# Designing a nanobody against ribosomal protein bS20

The target is bS20 from Fibrobacterota, a protein of the small ribosomal subunit. The binding site is largely helical, mixing lysine and arginine with hydrophobic side chains.

Target sequence: MPSHKSCRKRIATSKKQNVRNRTAKSRMNTAIKRVLSAKDSTSAQTELKNAYSVIDKTAQAGIIHRNMAANRKASLAKAVRKIGA

Starting nanobody: EVQLAESGGGLVEPGGSLRLSCAASGRGSIFPSLGWGRQAPGKQRELVATIYLSGKKKYVDSVKGRFTISRDNAKNTVYLQMNSLKPEDTAVYYCNADVISLDEPDYESWGQGTQVTVSS

In silico complex, binder last:
């Protein structure tokens, strides 16, 4: 168990980093909610492009793992297809 | 891990009504869909009704016109108003959620179930 602790500790070492992390996650969740709340396929596709950008930026900042970003984008694409069905 | 807390099941006469509730909780989680499935003895579980964040609703044909699904997005709570109940509606009703969580891959979750019995 020791290797997991040291990796996580290095990622979240400062108060400023914690505030930035919470803000980025909130922005990502807001973008996700806008996609999921869309009333039609056209607006959903517009929101999806924005959400992809926000999710990618969040992963590039090291706030979420790249595998999580990929999973999130796949789930949103699936959800947008359901809106059109 | 999210928690799904069902309530509102019980025994009711044919033609009667029940209202099921399910509160979905989990810090930082988003619920793209909330809904209800049911499983009668000896049968496979079936989805009965689903409601999306957009407000779009879907029902299995056997309950259309009798059941109404709704959600309170502020409380992450889903409701199922069941009217004109029939003996064939007898089943364990399970709350169902798609979950987008903080640091885990997205997943589907089911509650523990609430018994609905429609009998004379």
């Amino acid at each position: 168990m020791p290797s997991h602790k040291s990796c996580r500790k290095r990622i979240a070492t400062s108060k400023k980093q914690n505030v930035r992390n919470r803000t980025a996650k909130s922005r990502m969740n807001t973008a996700i909610k806008r996609v999921l709340s869309a009333k039609d396929s056209t607006s959903a596709q517009t929101e999806l492009k924005n959400a992809y950008s926000v999710i990618d930026k969040t992963a590039q900042a090291g706030i979420i793992h790249r595998n999580m970003a990929a999973n999130r984008k796949a789930s949103l694409a699936k959800a947008v297809r359901k809106i059109g069905a | 891990e999210v928690q799904l807390a069902e309530s509102g099941g019980g025994l009711v006469e044919p033609g009667g009504s029940l209202r099921l509730s399910c509160a979905a909780s989990g810090r930082g989680s988003i619920f793209p869909s909330l809904g209800w499935g049911r499983q009668a003895p000896g049968k496979q579980r079936e989805l009965v009704a689903t409601i999306y964040l957009s407000g779009k609703k879907k029902y299995v044909d056997s309950v259309k016109g009798r059941f109404t699904i709704s959600r309170d997005n502020a409380k992450n709570t889903v409701y199922l108003q069941m009217n004109s109940l029939k003996p064939e509606d007898t089943a364990v009703y399970y709350c169902n959620a798609d979950v987008i969580s903080l640091d885990e891959p997205d997943y589907e979750s089911w509650g523990q179930g609430t018994q609905v019995t429609v009998s004379s």

Numbering is sequential along each chain and follows no antibody scheme. All structures and effects here come from computation, with nothing measured at the bench.

At the start, the nanobody's CDR1 lies against target N29, I32, K33 and L36, while CDR2 meets L36, S37, K39 and the C-terminal end. CDR3 stretches from target K25 to R72 and S75. Each mutant is compared with the parent, meaning the best design up to that point. Changes are always in the nanobody.

## The surface around target L36 and R72

With I100M in CDR3, predicted affinity increases. Isoleucine rests against target I32 and R72, whereas methionine trades I32 for L36 and S75 while keeping R72. The longer, unbranched chain probably adapts better to this surface, and the backbone of binder G28 also gains a hydrogen bond to target N29. This mutant becomes the parent.

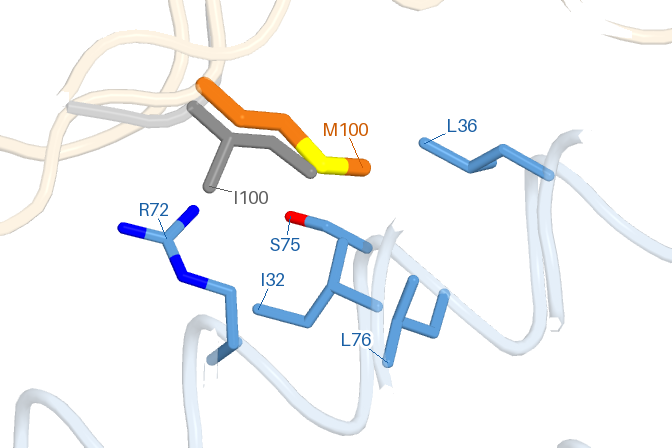
I100M near target I32, L36, R72, S75 and L76, with the old side chain gray, the new one orange and target residues blue. Here and below, any dashes link polar atoms that lie close in one sampled model; some don't hold up in repeat predictions, and the text doesn't count them.

The pair S54N and L102A ranks better, and both are kept. Asparagine retains serine's backbone hydrogen bonds with target L36 and K39, adds one to the backbone of A38, and lies against S37. Alanine still touches target K25, as leucine did. Elsewhere, the backbone of binder E104 bonds to target R72, and M100 leaves target L36. The amide's extra reach is a plausible benefit, but either change could be responsible.

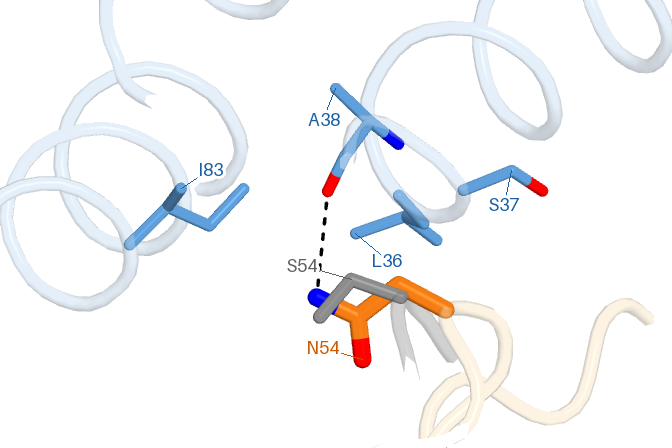
S54N beside target L36, S37, A38 and I83.

I30V leaves predicted affinity essentially unchanged. Valine covers the same target residues as isoleucine, N29, I32 and K33, so the extra carbon seems to add little. The parent keeps I30.

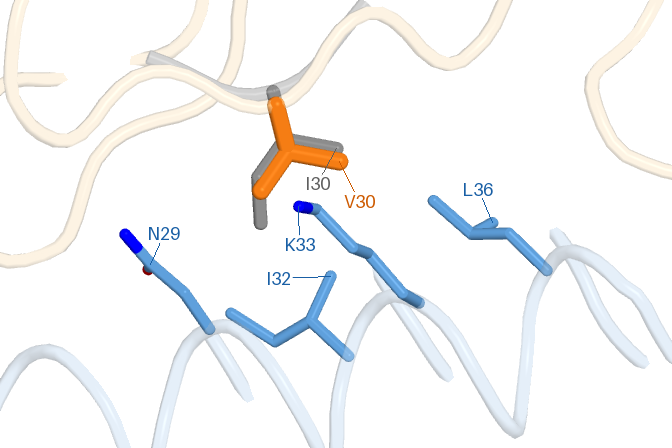
I30V against target N29, I32, K33 and L36.

Combining L53Y with S101I increases predicted affinity, giving the next parent. Leucine touches only target L36, but tyrosine spreads across K33, L36 and S37. A flat ring suits such a patch, since it can cover both a leucine and the hydrocarbon stem of a lysine. Position 101 bonds to target R72 through its backbone before and after, which makes tyrosine the likelier contributor, though it is not tested alone.

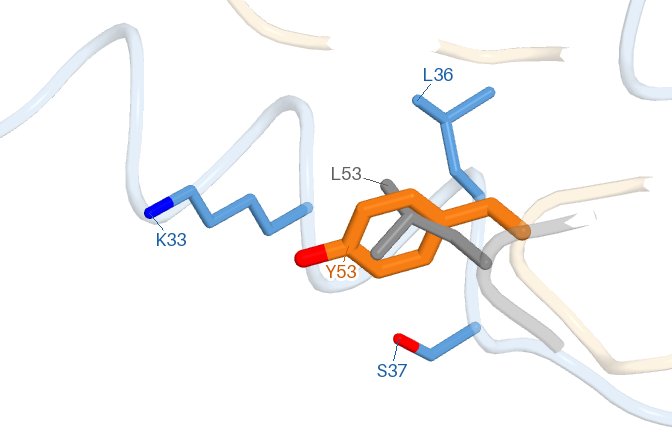
L53Y alongside target K33, L36 and S37.

## CDR3 contacts and the K33 to K39 stretch

D106G ranks far worse. Aspartate forms a salt bridge with target R72 and a hydrogen bond with S75, while glycine manages only a backbone bond to S75. Binder D103 also loses its salt bridge to target K25, and E104 its bond to R72. New contacts with target K82 and I83 do not compensate. The aspartate seems to hold the wider loop in place, and it stays.

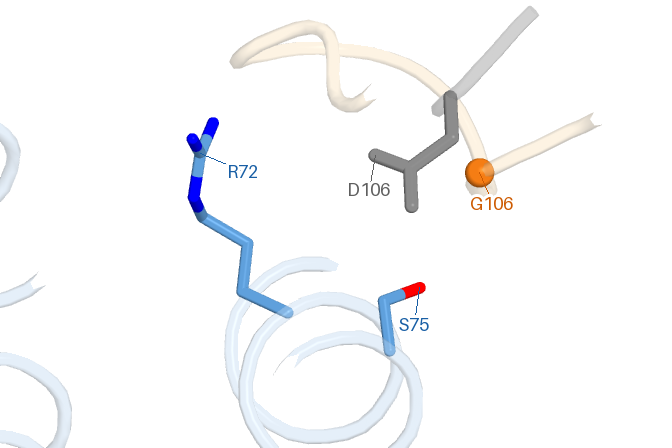
D106G next to target R72 and S75.

Together, S33A and D98E make no appreciable difference to the ranking. Binder position 33 has no stable target contact as either residue. The longer acid at 98 just grazes target K82, apparently too little to matter, and neither change is kept.

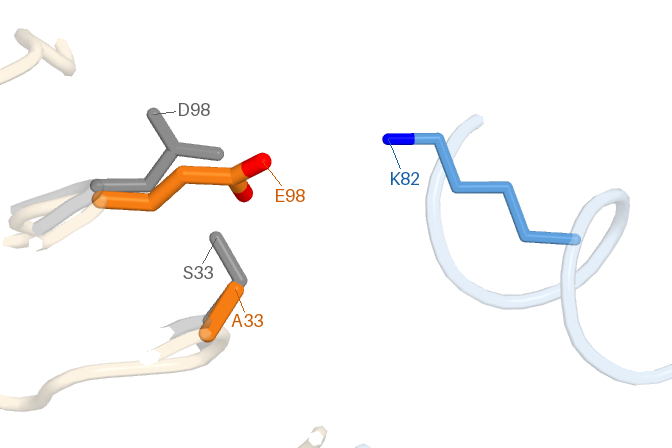
D98E and S33A, shown with target K82.

Predicted affinity decreases sharply with G28L and Y53H, so the parent stands. Binder 28 goes from brushing target N29 to making a backbone hydrogen bond with it. Histidine keeps target L36 and hydrogen bonds to S37, but gives up tyrosine's contact with K33. A smaller, more polar ring may cover this patch poorly, although replacing a flexible glycine could also strain CDR1.

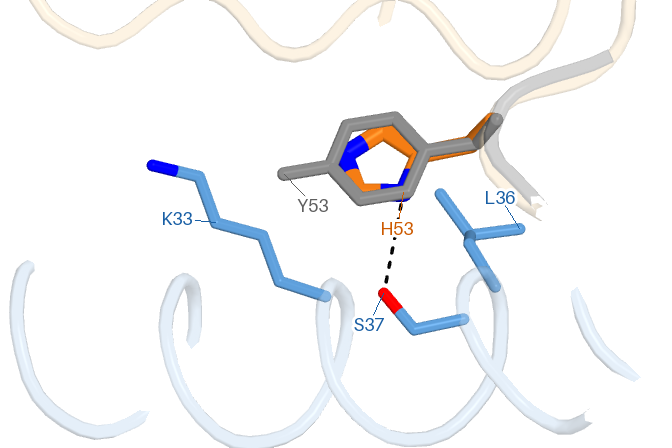
Y53H near target K33, L36 and S37.

S33A by itself ranks about level with the parent and is left out. As before, neither serine nor alanine engages the target steadily, which fits the lack of effect.

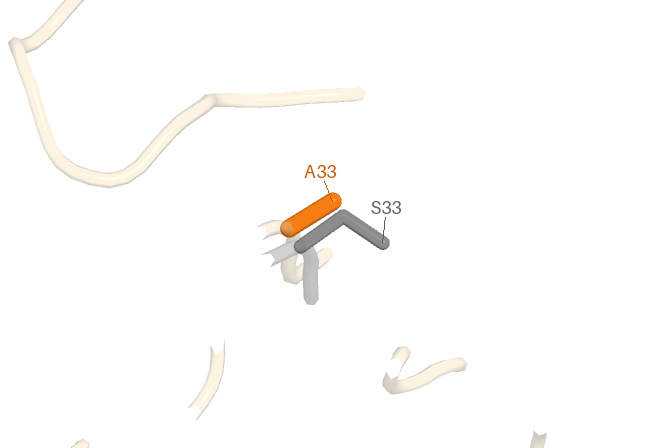
S33A, with no target residue near enough to be drawn.

The Y53M and N54S mutant ranks worse and is dropped. Methionine reaches target K33 and L36 but misses S37. Serine preserves the backbone bonds with target L36 and K39, yet loses asparagine's bond to A38 and its contact with S37. Both changes thin out the same part of the interface, so their costs cannot be separated.

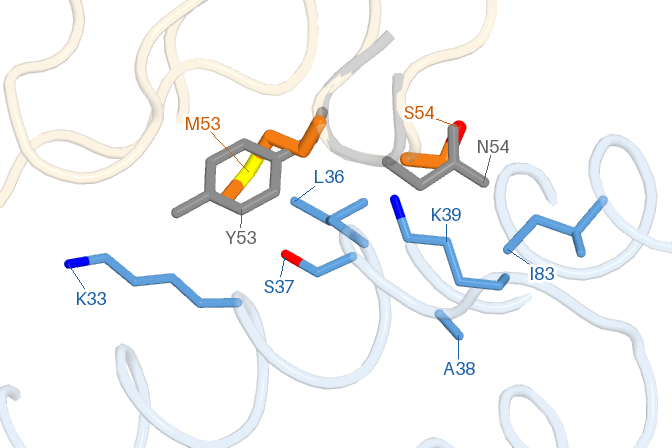
N54S and Y53M along target K33, L36, S37, A38 and K39.

For A102R, predicted affinity decreases. In the current parent, alanine sits against target M28, whereas arginine only skims N29. Binder D103 and P105 also lose their packing against target K25 and M68, respectively, despite new contacts elsewhere with N71 and K82. A long cationic chain is probably awkward on this already basic surface. Alanine remains.

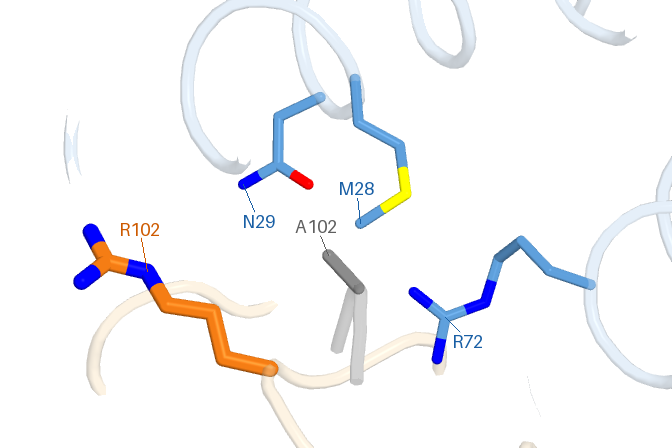
A102R among target M28, N29 and R72.

A mutant carrying P32K, Y53L, M100L and P105F ranks much worse and is discarded. The replacements for the prolines keep their partners, target L36 for binder 32 and M68 for 105. L53 shrinks back to target L36 alone, L100 exchanges target L76 for I32 while staying on R72, and D106 loses its bond to target S75. Reduced coverage and the loss of proline rigidity could both contribute.

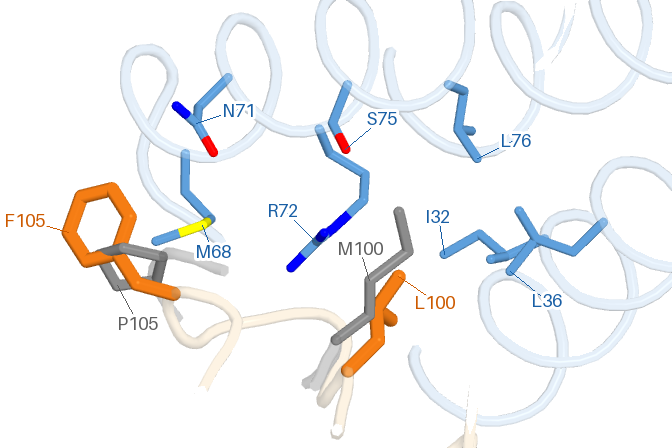
M100L and P105F with target I32, L36, M68, R72, S75 and L76.

N54K with I101W brings a large decrease in predicted affinity, and neither is carried forward. Lysine contacts target A38 and K39 and bonds to their backbones, but asparagine's interactions with L36 and S37 disappear. It also puts a positive charge beside a target lysine. Tryptophan offers only the existing backbone bond to target R72, so its bulk earns nothing visible, and binder P105 comes away from target M68.

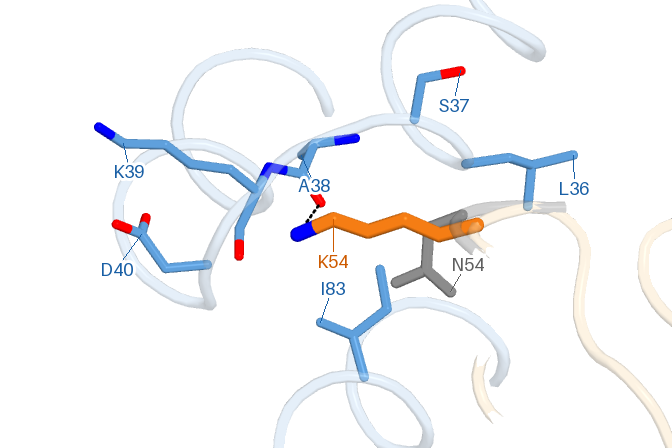
N54K by target L36, S37, A38, K39 and D40.

## The region around target K25 and M28

Changing P32V, D98N, I101E and D103F together increases predicted affinity, and this mutant takes over as parent. Valine touches target L36 as proline did, position 98 still has no stable contact, and 101 keeps its backbone bond to target R72.

The conspicuous difference is at 103. Aspartate pairs with target K25, while phenylalanine settles among A24, K25, M28, T58, I63 and I64. Burying a ring in this mostly hydrophobic pocket plausibly outweighs the lost salt bridge, though the other changes may share the credit.

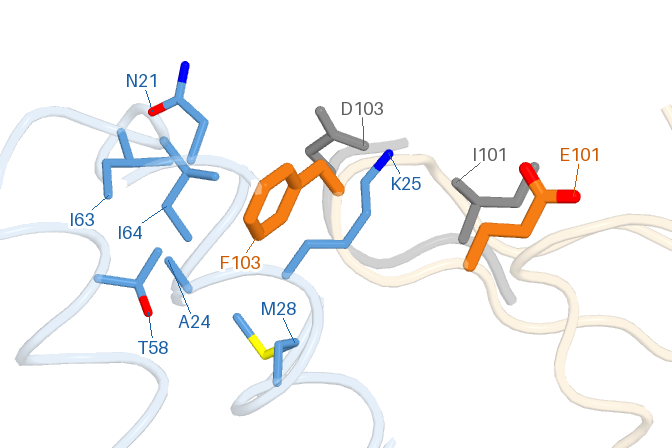
D103F and I101E, with target A24, K25, M28, T58, I63 and I64.

A102P plus F103H ranks far below the new parent and is set aside. Proline loses alanine's contacts with target K25 and M28 and hardly reaches R72. Histidine retains only target K25 from the pocket. Its polarity may disfavor burial, or proline may bend the loop so that the ring cannot enter.

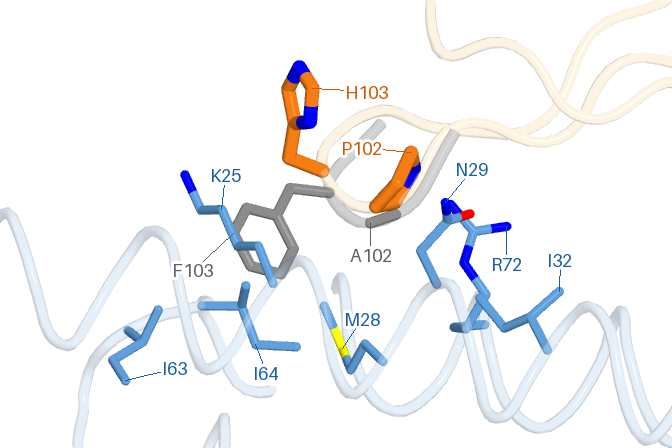
F103H and A102P near target K25, M28, I63, I64 and R72.

Predicted affinity also decreases with A102V and F103D, leaving the parent in place. Valine keeps target K25 and M28 and adds N29. Aspartate restores the salt bridge to target K25 but vacates the pocket. Since position 102 loses no contacts, this supports the idea that the ring is worth more than the charge pair.

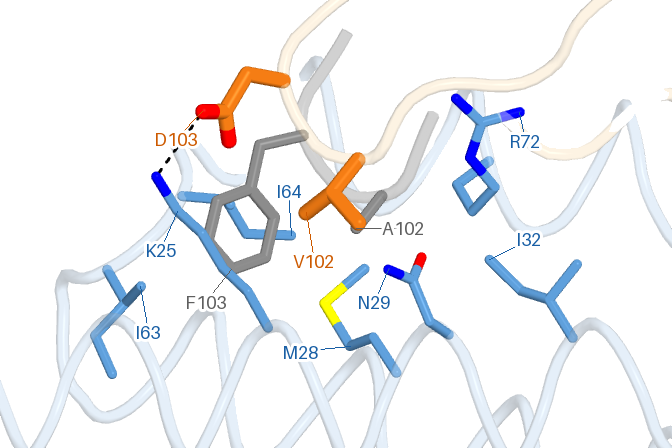
F103D and A102V near target K25, M28, N29, I63 and I64.

## Across the CDR loops

The I30L and D106W combination ranks far worse and is not kept. Leucine holds target I32 and K33 but loses N29. Tryptophan lies on target S75 and A79, replacing aspartate's salt bridge to R72 and hydrogen bond to S75. Binder Y53 slips off target K33, and F103 off M28 and T58, despite new bonds near the target's C-terminus. As with glycine, removing the acid seems to unsettle neighboring contacts.

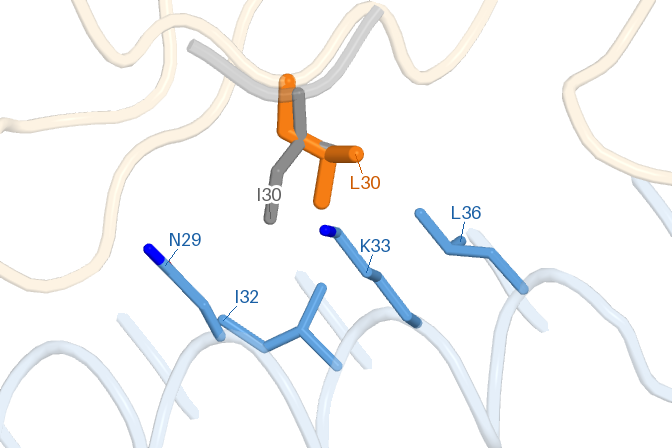
I30L facing target N29, I32, K33 and L36.

With Y53F and M100I, predicted affinity holds roughly steady, and the parent is retained. Phenylalanine covers target K33, L36 and S37 just as tyrosine does, suggesting that the hydroxyl is dispensable. Isoleucine swaps target R72, S75 and L76 for I32, while the backbone of binder A102 gains a bond to target R72. Methionine's earlier advantage may depend on its surroundings, or be offset here.

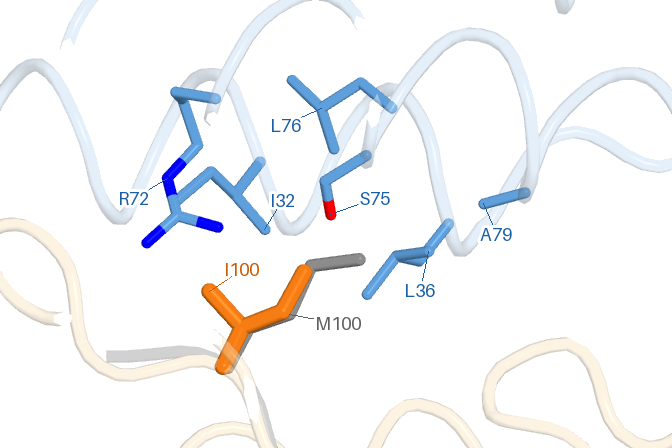
M100I among target I32, L36, R72, S75 and L76.

F103W paired with D106E ranks worse, so neither is adopted. Tryptophan keeps target M28, T58 and I64, but shifts from A24, K25 and I63 toward I55, M68 and R72. Glutamate has aspartate's charge, yet loses the salt bridge to target R72 and only grazes S75. The backbone of binder A102 gains bonds to target N29 and R72. The cost may lie with the longer acid, so tryptophan's own effect is unresolved.

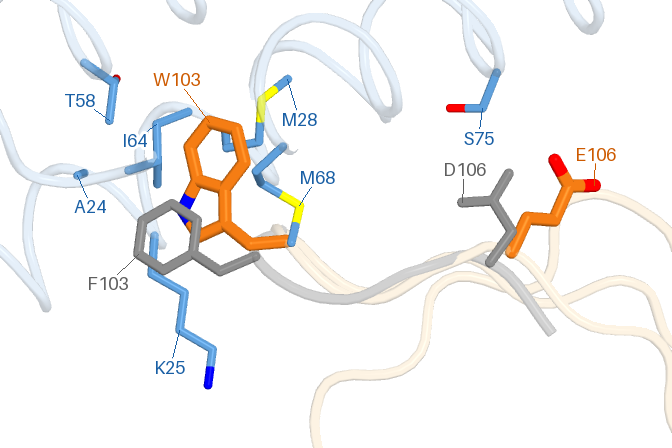
F103W and D106E with target A24, K25, M28, T58, I64, M68 and S75.

Y53R and D106E together decrease predicted affinity and are not kept. Arginine still touches target K33 and L36, but loses S37 and brings its positive charge close to K33. Glutamate again fails to reproduce aspartate's bonds to target R72 and S75. Binder N54 and M100 gain contacts with target L36 and I32, respectively, but charge repulsion and the lost salt bridge likely outweigh them.

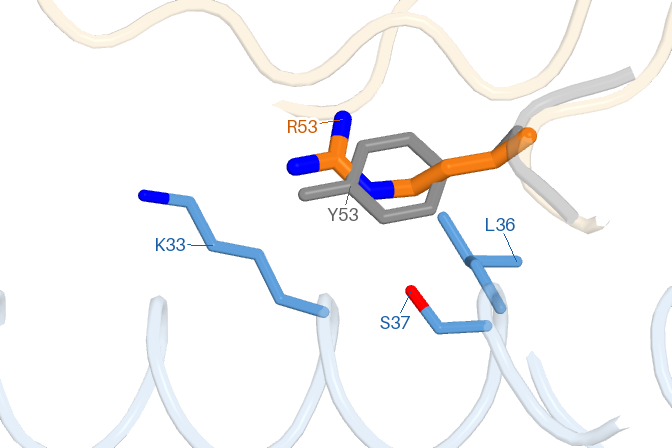
Y53R opposite target K33, L36 and S37.

## The interface as a whole

The best design is the parent that introduced F103. Relative to the start, it carries P32V, L53Y, S54N, D98N, I100M, S101E, L102A and D103F. It ranks far better, and its interface is predicted with confidence.

Final nanobody: EVQLAESGGGLVEPGGSLRLSCAASGRGSIFVSLGWGRQAPGKQRELVATIYYNGKKKYVDSVKGRFTISRDNAKNTVYLQMNSLKPEDTAVYYCNANVMEAFEPDYESWGQGTQVTVSS

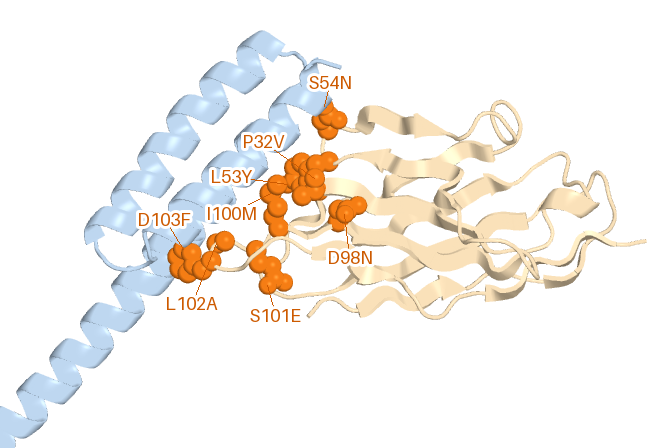
The final complex, with the target pale blue, the nanobody pale orange and side chains that differ from the start as orange spheres.

The predictions favor aspartate at binder 106 to engage target R72 and S75, and phenylalanine at 103 to fill the pocket around target M28, T58, I63 and I64. At 53 they favor tyrosine or phenylalanine across target K33, L36 and S37, with asparagine at 54 reaching the backbone of target A38. Only the preference at 106 rests on an isolated change; the others are inferred from combinations.

Supporting these are isoleucine or valine at binder 30, alanine at 102, and a hydrophobic chain at 100, where methionine has a context-dependent edge. Position 101 bonds through its backbone with every side chain tried, and 33 and 98 show little direct role.

The predictions argue against removing or lengthening the acid at 106, and against histidine or aspartate at 103. They also discourage positive charges at 53, 54 and 102, which all lie close to the target's own lysines.